# Interface variants of a minibinder against a MarR family regulator

A glutamine stands out among the leucines, isoleucines and phenylalanines of the target site, offering hydrogen bonds from a largely nonpolar, helical surface. The target is a DNA-binding transcriptional regulator of the MarR family from Verrucomicrobiota, and the binder is a 93-residue helical minibinder. All structures and binding effects described here are computed, not measured.

Target sequence: MSNTLQPETKDHAKLADFILFSQREFLLNLSKELNRDNISFAQFFLLSYLASSKELTMTDIARKMGHSTAAATGLVDRLEKLGYMERTHAIDDRRKVMVRVTSKGLDLVSRLRDELQHQIASAMDETEATDAASFMTSYRMMDTVSGK

Starting binder sequence: PSPEEQYEKDKRVVRKASKEIVKKVLEEGLDDKGIAEVVGELAEKYGMTPYQLILTLLVVQVYLELRAERGEEPEINEADLEFALEFVFNFTN

A model of the two together, with the target as the first chain:
Amino acid sequence: MSNTLQPETKDHAKLADFILFSQREFLLNLSKELNRDNISFAQFFLLSYLASSKELTMTDIARKMGHSTAAATGLVDRLEKLGYMERTHAIDDRRKVMVRVTSKGLDLVSRLRDELQHQIASAMDETEATDAASFMTSYRMMDTVSGK
Amino acid sequence: PSPEEQYEKDKRVVRKASKEIVKKVLEEGLDDKGIAEVVGELAEKYGMTPYQLILTLLVVQVYLELRAERGEEPEINEADLEFALEFVFNFTN
């Protein structure tokens, strides 16, 4: 029976700190890109959610986002004005209004999806290139180079 | 386990871990070092893989961005957390 391993909690905390810094920088850059398109994070997240769905009613959107129907309507109105979403009528009930993502919206989501997947893959490459001991050696090297 | 089974397992672990982290952030006002320390504790508690840890941190940060835009409520918003989870997992496959 061995109790010789360093506490994994300390090693995990250092890994988490490194990943948190990388992700914060990624999210800051994403926010800057969204601002150029006049989109908030909430609007982009709604757009991304609907891009993976066929179409949803306003009630479904409000429920998913934990918003009142009025708040959800405001987000959709803005995205529709920007050309990222559009309202349509359900085939089986013309009174039933559906919301779906336009081709402009799909293009934006696809590009930013690729960026996010790349960030996750890069973080995984950092951790999968080494076992726990090798990772800690690499982490210590990076900490030394960054100073202090 | 099948890819679908692994996906659901990862999602369950990440949902649980991210909720605990967010609760601590809201209760204690954790900075980045505090968040990293809590994640270290949860990684041991749940036997988290590096992949689960990466996704957990991303979910937490997406949630905090949504919260900042909404007006930073004092209690956890379960709908925003679930939305952050779905957002992250929509882009993992």
């Amino acid at each position: 029976m061995s109790n010789t391993l360093q506490p994994e909690t300390k090693d995990h905390a250092k890994l988490a700190d490194f990943i948190l810094f990388s992700q914060r920088e990624f999210l800051l850059n994403l926010s800057k890109e969204l601002n150029r398109d006049n989109i908030s994070f909430a609007q982009f997240f709604l757009l991304s959610y609907l891009a993976s769905s066929k179409e949803l009613t306003m009630t479904d959107i409000a429920r998913k986002m934990g918003h009142s129907t009025a708040a959800a309507t405001g987000l959709v109105d803005r995205l529709e004005k920007l050309g990222y979403m559009e309202r349509t009528h359900a085939i089986d009930d013309r009174r039933k209004v559906m919301v779906r993502v336009t081709s402009k919206g799909l293009d934006l989501v696809s590009r930013l999806r690729d960026e996010l997947q790349h960030q996750i893959a890069s973080a995984m490459d950092e951790t999968e290139a080494t076992d726990a001991a090798s990772f800690m050696t690499s982490y210590r090297m990076m900490d030394t180079v960054s100073g202090k | 386990p099948s890819p679908e089974e692994q996906y659901e397992k990862d999602k369950r672990v990440v949902r649980k871990a991210s909720k605990e982290i967010v609760k601590k952030v809201l209760e204690e006002g954790l900075d980045d070092k505090g968040i990293a320390e809590v994640v270290g504790e949860l990684a041991e508690k749940y036997g988290m893989t590096p992949y689960q840890l990466i996704l957990t941190l991303l979910v937490v940060q997406v949630y905090l961005e949504l919260r900042a835009e909404r007006g930073e409520e004092p209690e956890i918003n379960e709908a925003d957390l679930e939305f952050a989870l779905e957002f992250v997992f929509n882009f993992t496959n």

The glutamine is target Q23, which faces binder helix 3; helices 2 and 4 supply further contacts. Mutations always refer to the binder, and each mutant is built from and compared with the current lead, the best design up to that point.

## 1. L58->V

Binder L58, in helix 3, rests against target Q23, L116 and I120, and its backbone hydrogen-bonds to Q23. Valine at this position is predicted to disfavor binding, and the starting design remains the lead. The mutant yields no reliable pose, but a shorter, β-branched side chain plausibly fails to reach the two nonpolar partners.

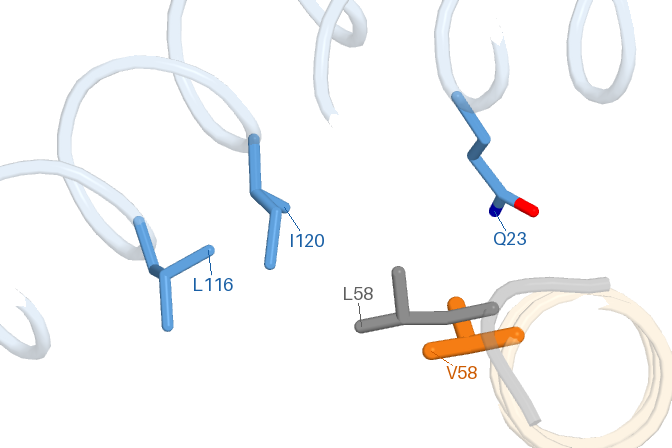
L58->V beside target Q23, L116 and I120, with the old side chain gray, the new one orange and target residues blue. The close-ups each come from a single predicted structure, whose polar contacts are dashed; a bond that most other predictions lack is treated as absent in the text.

## 2. R70->L and F83->I

Binder R70, in helix 3, hydrogen-bonds to target H67 and the M65 backbone, while F83 in helix 4 contacts target F45, K64 and M65. Predicted binding stays about level, and the pair is not kept. L70 lies against target A42 and H67, I83 meets target Y49 instead, and binder Q61 loses its hydrogen bond to target Q23. Opposing effects may cancel.

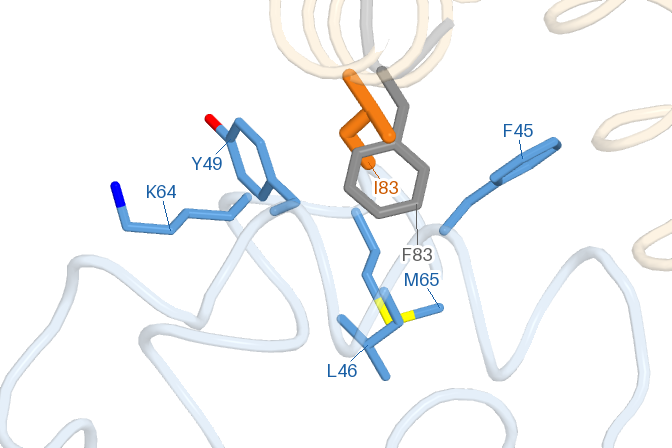
F83->I with target F45, L46, Y49, K64 and M65.

## 3. E44->Y and L66->M

Binder E44, in helix 2, grazes target T9 and H12, and L66 in helix 3 contacts target A42 and F45. Benchmarked against the current lead, the mutant ranks about equally in computed binding and is set aside. Y44 finds no lasting partner, while M66 retains target F45, suggesting that methionine can stand in for leucine.

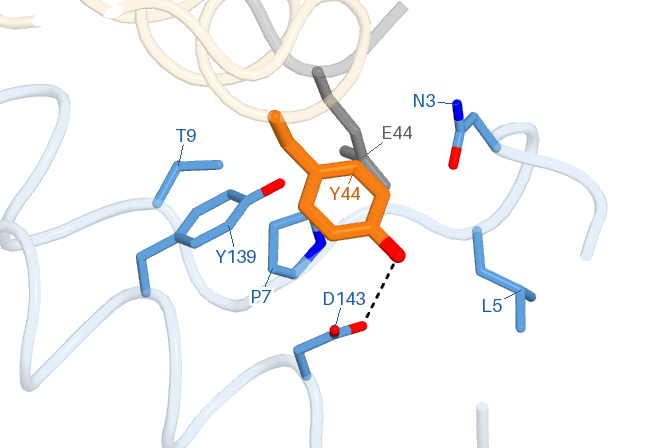
E44->Y with nearby target residues, including P7 and T9.

## 4. F87->D and F91->Y

In helix 4, binder F87 contacts target F44, F45, S48 and L116. Binder F91 contacts target S48, V109, R113 and L116, and its backbone bonds to target Q117. Introduced together, the mutations severely impair predicted binding and are rejected. No dependable pose emerges. Burying a charged aspartate among nonpolar residues is a likely cost, although the tyrosine's share cannot be separated.

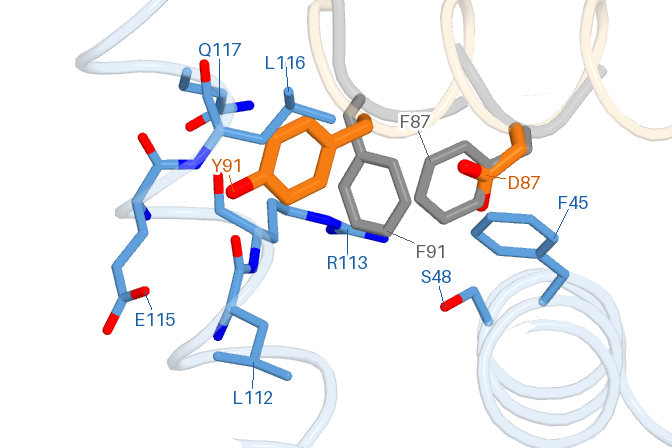
F87->D and F91->Y laid onto the lead's pose, with target F45, S48, R113, L116 and Q117.

## 5. E69->A

Binder E69, in helix 3, touches target S40 and F41 and hydrogen-bonds to the backbone of target F41 and A42. The mutant's affinity is estimated to be close to that of the current lead, which stays. A69 makes no persistent contact, so the glutamate's bonds may only just repay the cost of removing water from its charge.

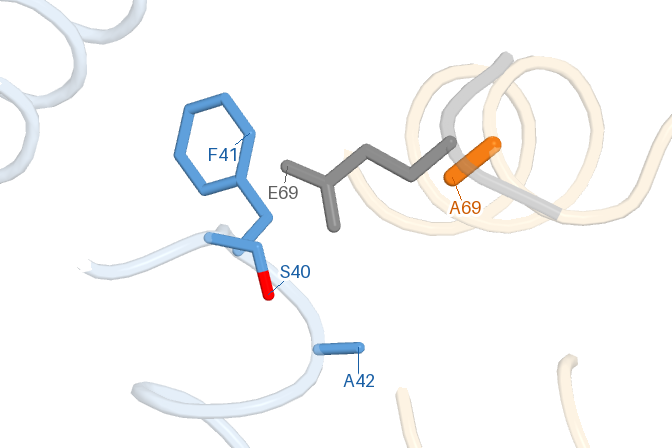
E69->A with target S40, F41 and A42.

## 6. E44->D

This mutation shortens binder E44, which only brushes target T9 and H12. It has a roughly neutral influence on modelled binding and is not retained. D44 hydrogen-bonds to both residues and rests against target T9, but at the interface rim such bonds probably just replace bonds to water.

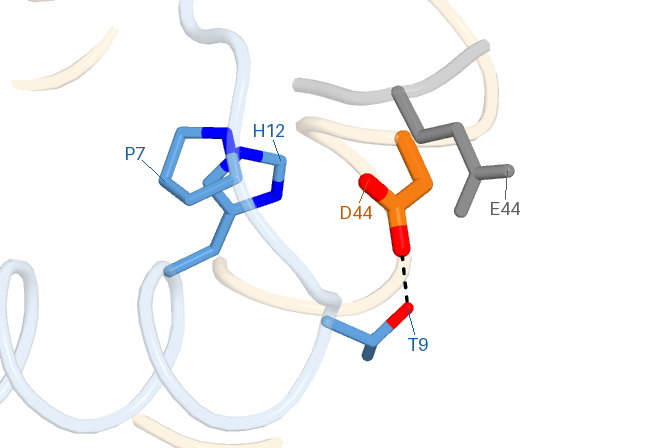
E44->D with target P7, T9 and H12.

## 7. G40->S

Binder G40, in helix 2, makes marginal contact with target T9, H12 and A13. With serine, computed binding holds steady and the lead is unchanged. S40 bonds to the target T9 backbone and contacts target H12 and A13. Losses elsewhere, including binder A43 against target H12, may offset these additions.

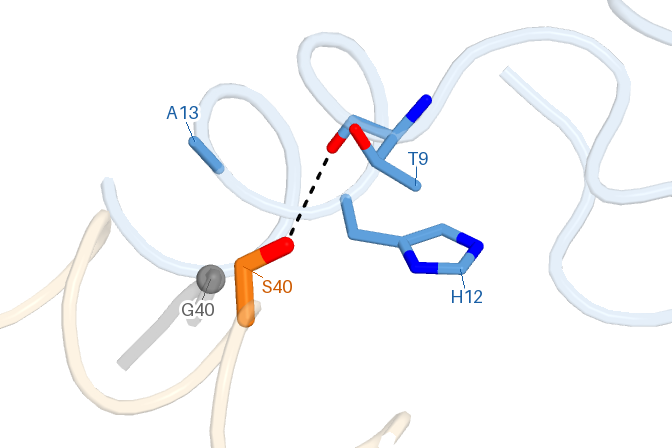
G40->S with target T9, H12 and A13.

## 8. E44->Q

This mutation removes the charge of binder E44, at the fringe of target T9 and H12. The mutant ranks alongside the current lead in predicted binding and is not adopted. Q44 skims the same residues, suggesting that charge matters little here.

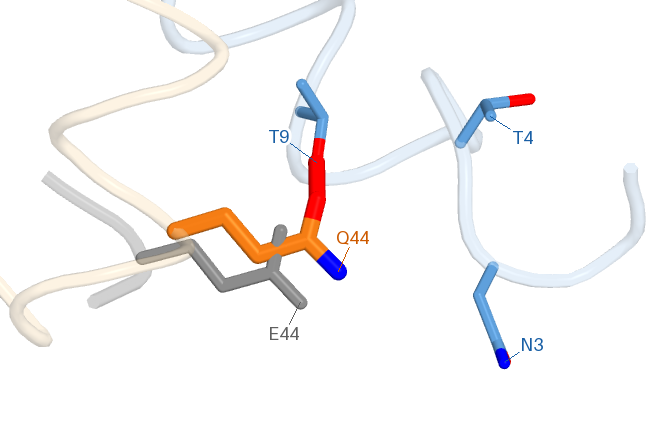
E44->Q with target N3, T4 and T9.

## 9. E41->Y and L53->Y

Binder E41, in helix 2, scarcely reaches target T9, whereas L53 in helix 3 sits against target A16. Together the tyrosines are predicted to weaken binding greatly, and both are discarded. The complex cannot be modelled with confidence. Crowding of the larger ring at position 53 against the target helix is plausible, but neither mutation is tested alone.

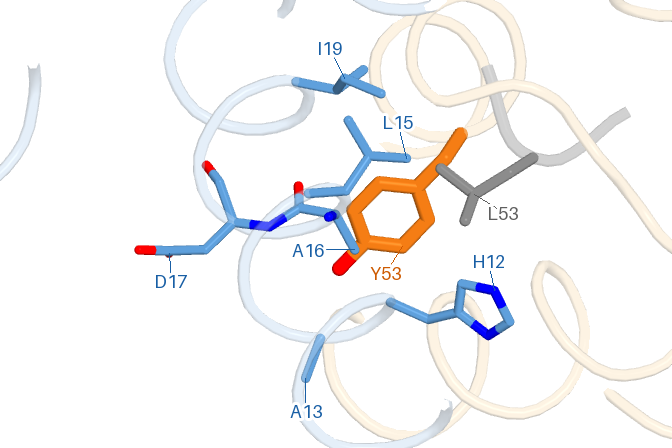
L53->Y laid onto the lead's pose, with target H12, L15, A16 and I19.

## 10. R70->L

Here binder R70, hydrogen-bonded to target H67 and the M65 backbone, is replaced alone. Estimated affinity is higher than that of the current lead, and this mutant takes its place. L70 contacts target A42, H67 and L75, and binder E69 gains a hydrogen bond to target S40. The patch appears to suit nonpolar packing better than a charged side chain. By comparison, F83->I probably masks this benefit in mutant 2.

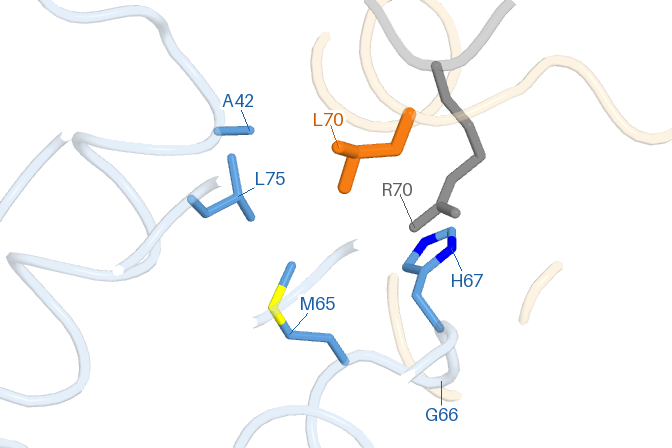
R70->L with target A42, M65, G66, H67 and L75.

## 11. I54->L

Binder I54, in helix 3, nestles against target I19, A123 and M124, with its backbone bonded to target Q23. The isomeric leucine disfavors binding in the prediction and is dropped. L54 keeps the backbone bond but loses the packing, and binder L58 parts from target I120. Side-chain shape seems to matter here beyond hydrophobicity.

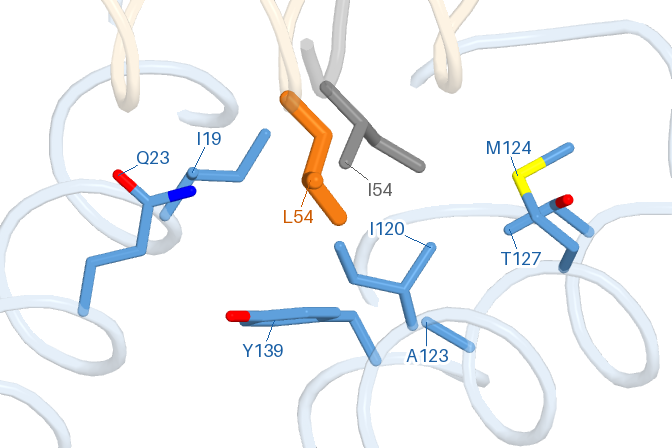
I54->L with target I19, Q23, I120, A123 and M124.

## 12. L70->Q and E86->M

Binder L70 contacts target A42, H67 and L75, and E86 in helix 4 leans on target Y49. Predicted binding falls sharply, so the lead stands. There is no trustworthy pose to inspect. A polar glutamine may forfeit the leucine's nonpolar packing, but E86->M could also be responsible.

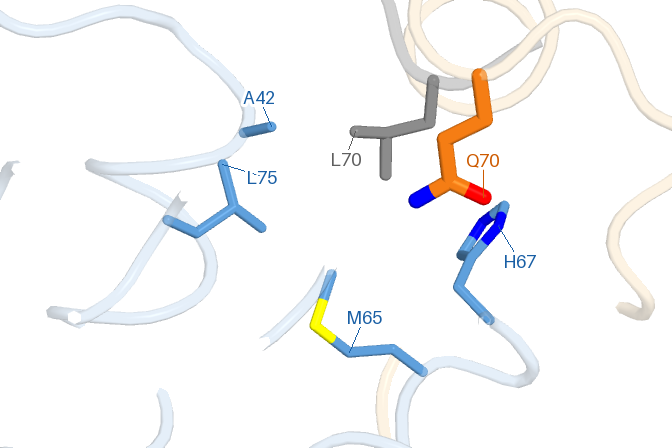
L70->Q laid onto the lead's pose, with target A42, M65, H67 and L75.

## 13. F91->M

In the current lead, binder F91 contacts target S48, R113 and L116 and bonds through its backbone to target Q117. The mutant ranks higher for computed binding and becomes the lead. M91 exchanges target S48 for F44 and keeps the other partners, while binder I54 and T92 both reach target I120. The flexible methionine may let the helices settle more comfortably than a rigid ring does.

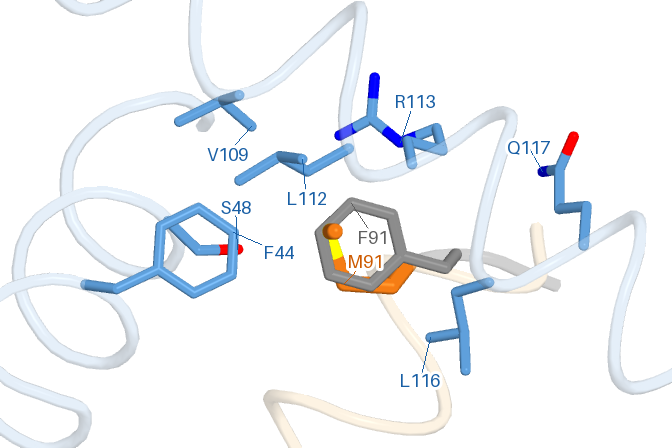
F91->M with target F44, S48, R113, L116 and Q117.

## 14. E65->I and D80->Q

Binder E65, in helix 3, lies against target F41, while D80 in helix 4 touches and hydrogen-bonds to target H67. Introduced together, the mutations improve predicted binding, and both are carried forward. I65 contacts target L27, F41 and F45, and Q80 bonds to the target M65 backbone. Replacing a carboxylate beside this hydrophobic cluster is an attractive explanation, although the gain can be assigned only to the pair.

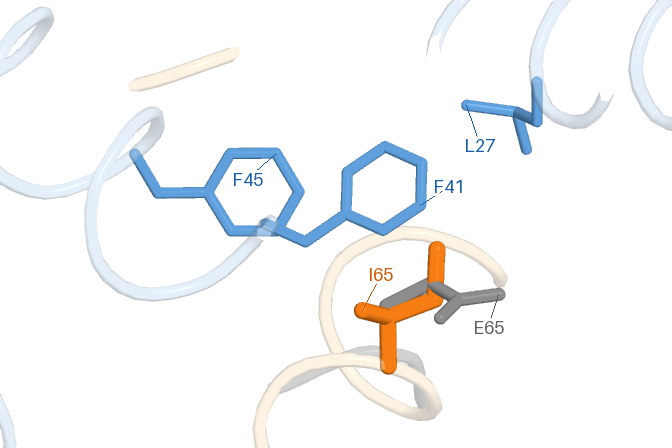
E65->I with target L27, F41 and F45.

## 15. V39->A

Binder V39, in helix 2, presses on target A16. The alanine mutant's affinity is estimated to exceed that of the current lead, which it replaces. A39 hardly reaches target A16, so local contacts do not explain the gain. A smaller side chain may permit a subtle repositioning, since binder F87 regains target L116 and the binder N90 backbone bonds to target R113.

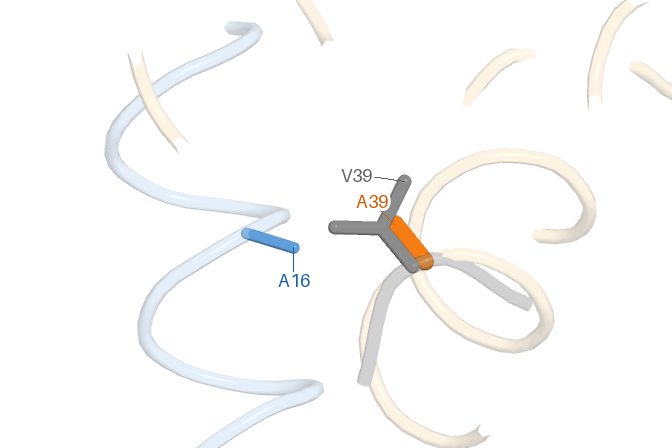
V39->A with target A16.

## 16. T49->S

Binder T49 lies in a loop and has no stable contact with the target. Serine is essentially neutral for modelled binding and is not kept. S49 likewise finds no regular partner, so the missing methyl group probably contributes little.

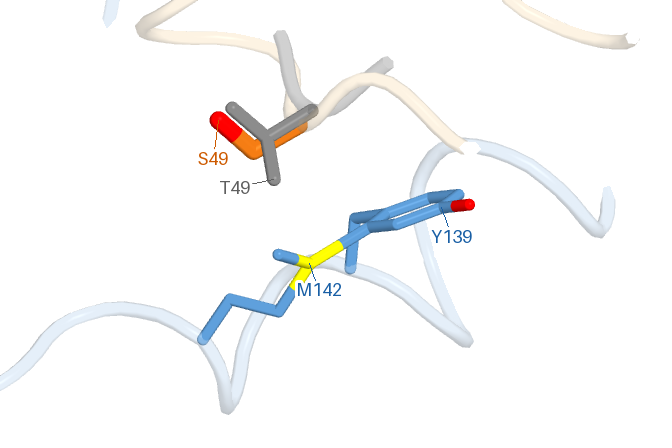
T49->S with target Y139 and M142.

## 17. L70->F

Binder L70 now contacts target A42 and H67, with its backbone bonded to the latter. With phenylalanine, expected binding barely moves, and leucine stays. F70 additionally reaches target M65 and L75, but binder Q80 loses its bond to target M65 and binder E69 its packing against target F41. These changes may balance.

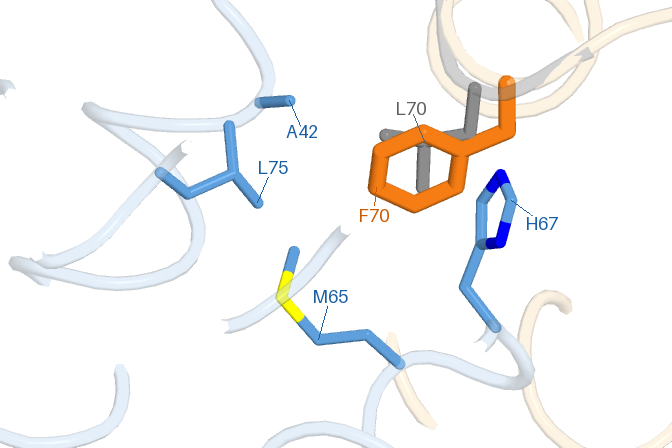
L70->F with target A42, M65, H67 and L75.

## 18. A36->I

Binder A36, in helix 2, sits against target A16 and D17. Set against the current lead, the mutant ranks about equally for predicted binding and is not adopted. I36 adds target A13 and L20, while binder I35 loses target L20, so the extra bulk seems mainly to redistribute packing.

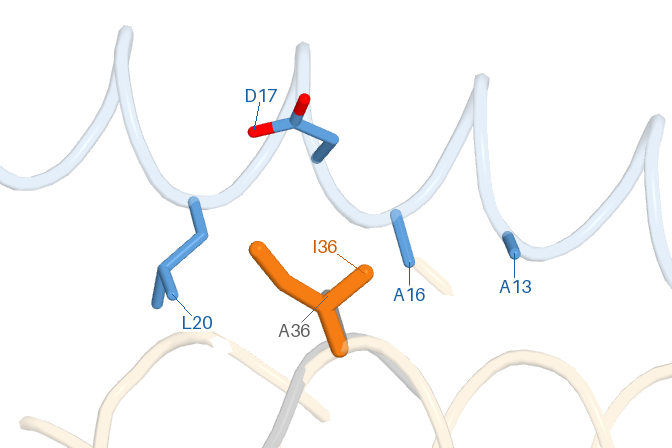
A36->I with target A13, A16, D17 and L20.

## The final design and the target's preferences

The best design is mutant 15, which carries V39->A, E65->I, R70->L, D80->Q and F91->M. Its interface is modelled with confidence, and its predicted binding is far better than that of the start.

Final binder sequence: PSPEEQYEKDKRVVRKASKEIVKKVLEEGLDDKGIAEVAGELAEKYGMTPYQLILTLLVVQVYLILRAELGEEPEINEAQLEFALEFVFNMTN

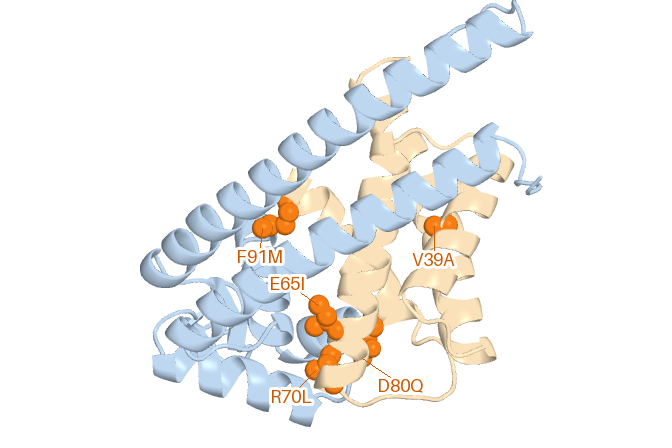
The whole final complex, with the target pale blue, the binder pale orange and side chains that differ from the start as orange spheres.

The predictions favor a largely nonpolar face on binder helix 3. They prefer isoleucine to leucine at position 54, against target I19, A123 and M124, and leucine to valine at 58. Target Q23 finds hydrogen-bond partners in the backbone at both positions and in binder Q61. Further along, position 70 suits leucine or phenylalanine, and isoleucine at 65, facing target L27, F41 and F45, is favored together with glutamine at 80.

On binder helix 4, the preferred design keeps F83 and F87 around target F45 and places methionine at 91. On helix 2, alanine is favored over valine at 39. Binder positions 36, 40, 44, 49 and 69 tolerate the substitutions tried, and extra hydrogen bonds at the rim bring no predicted benefit.

The predictions argue against shortening binder L58 or reshaping I54, and most strongly against the pairs F87->D with F91->Y, E41->Y with L53->Y, and L70->Q with E86->M. By inference, a binder for this surface should avoid charged or polar groups in its nonpolar contacts, and large rings where the helices already pack closely.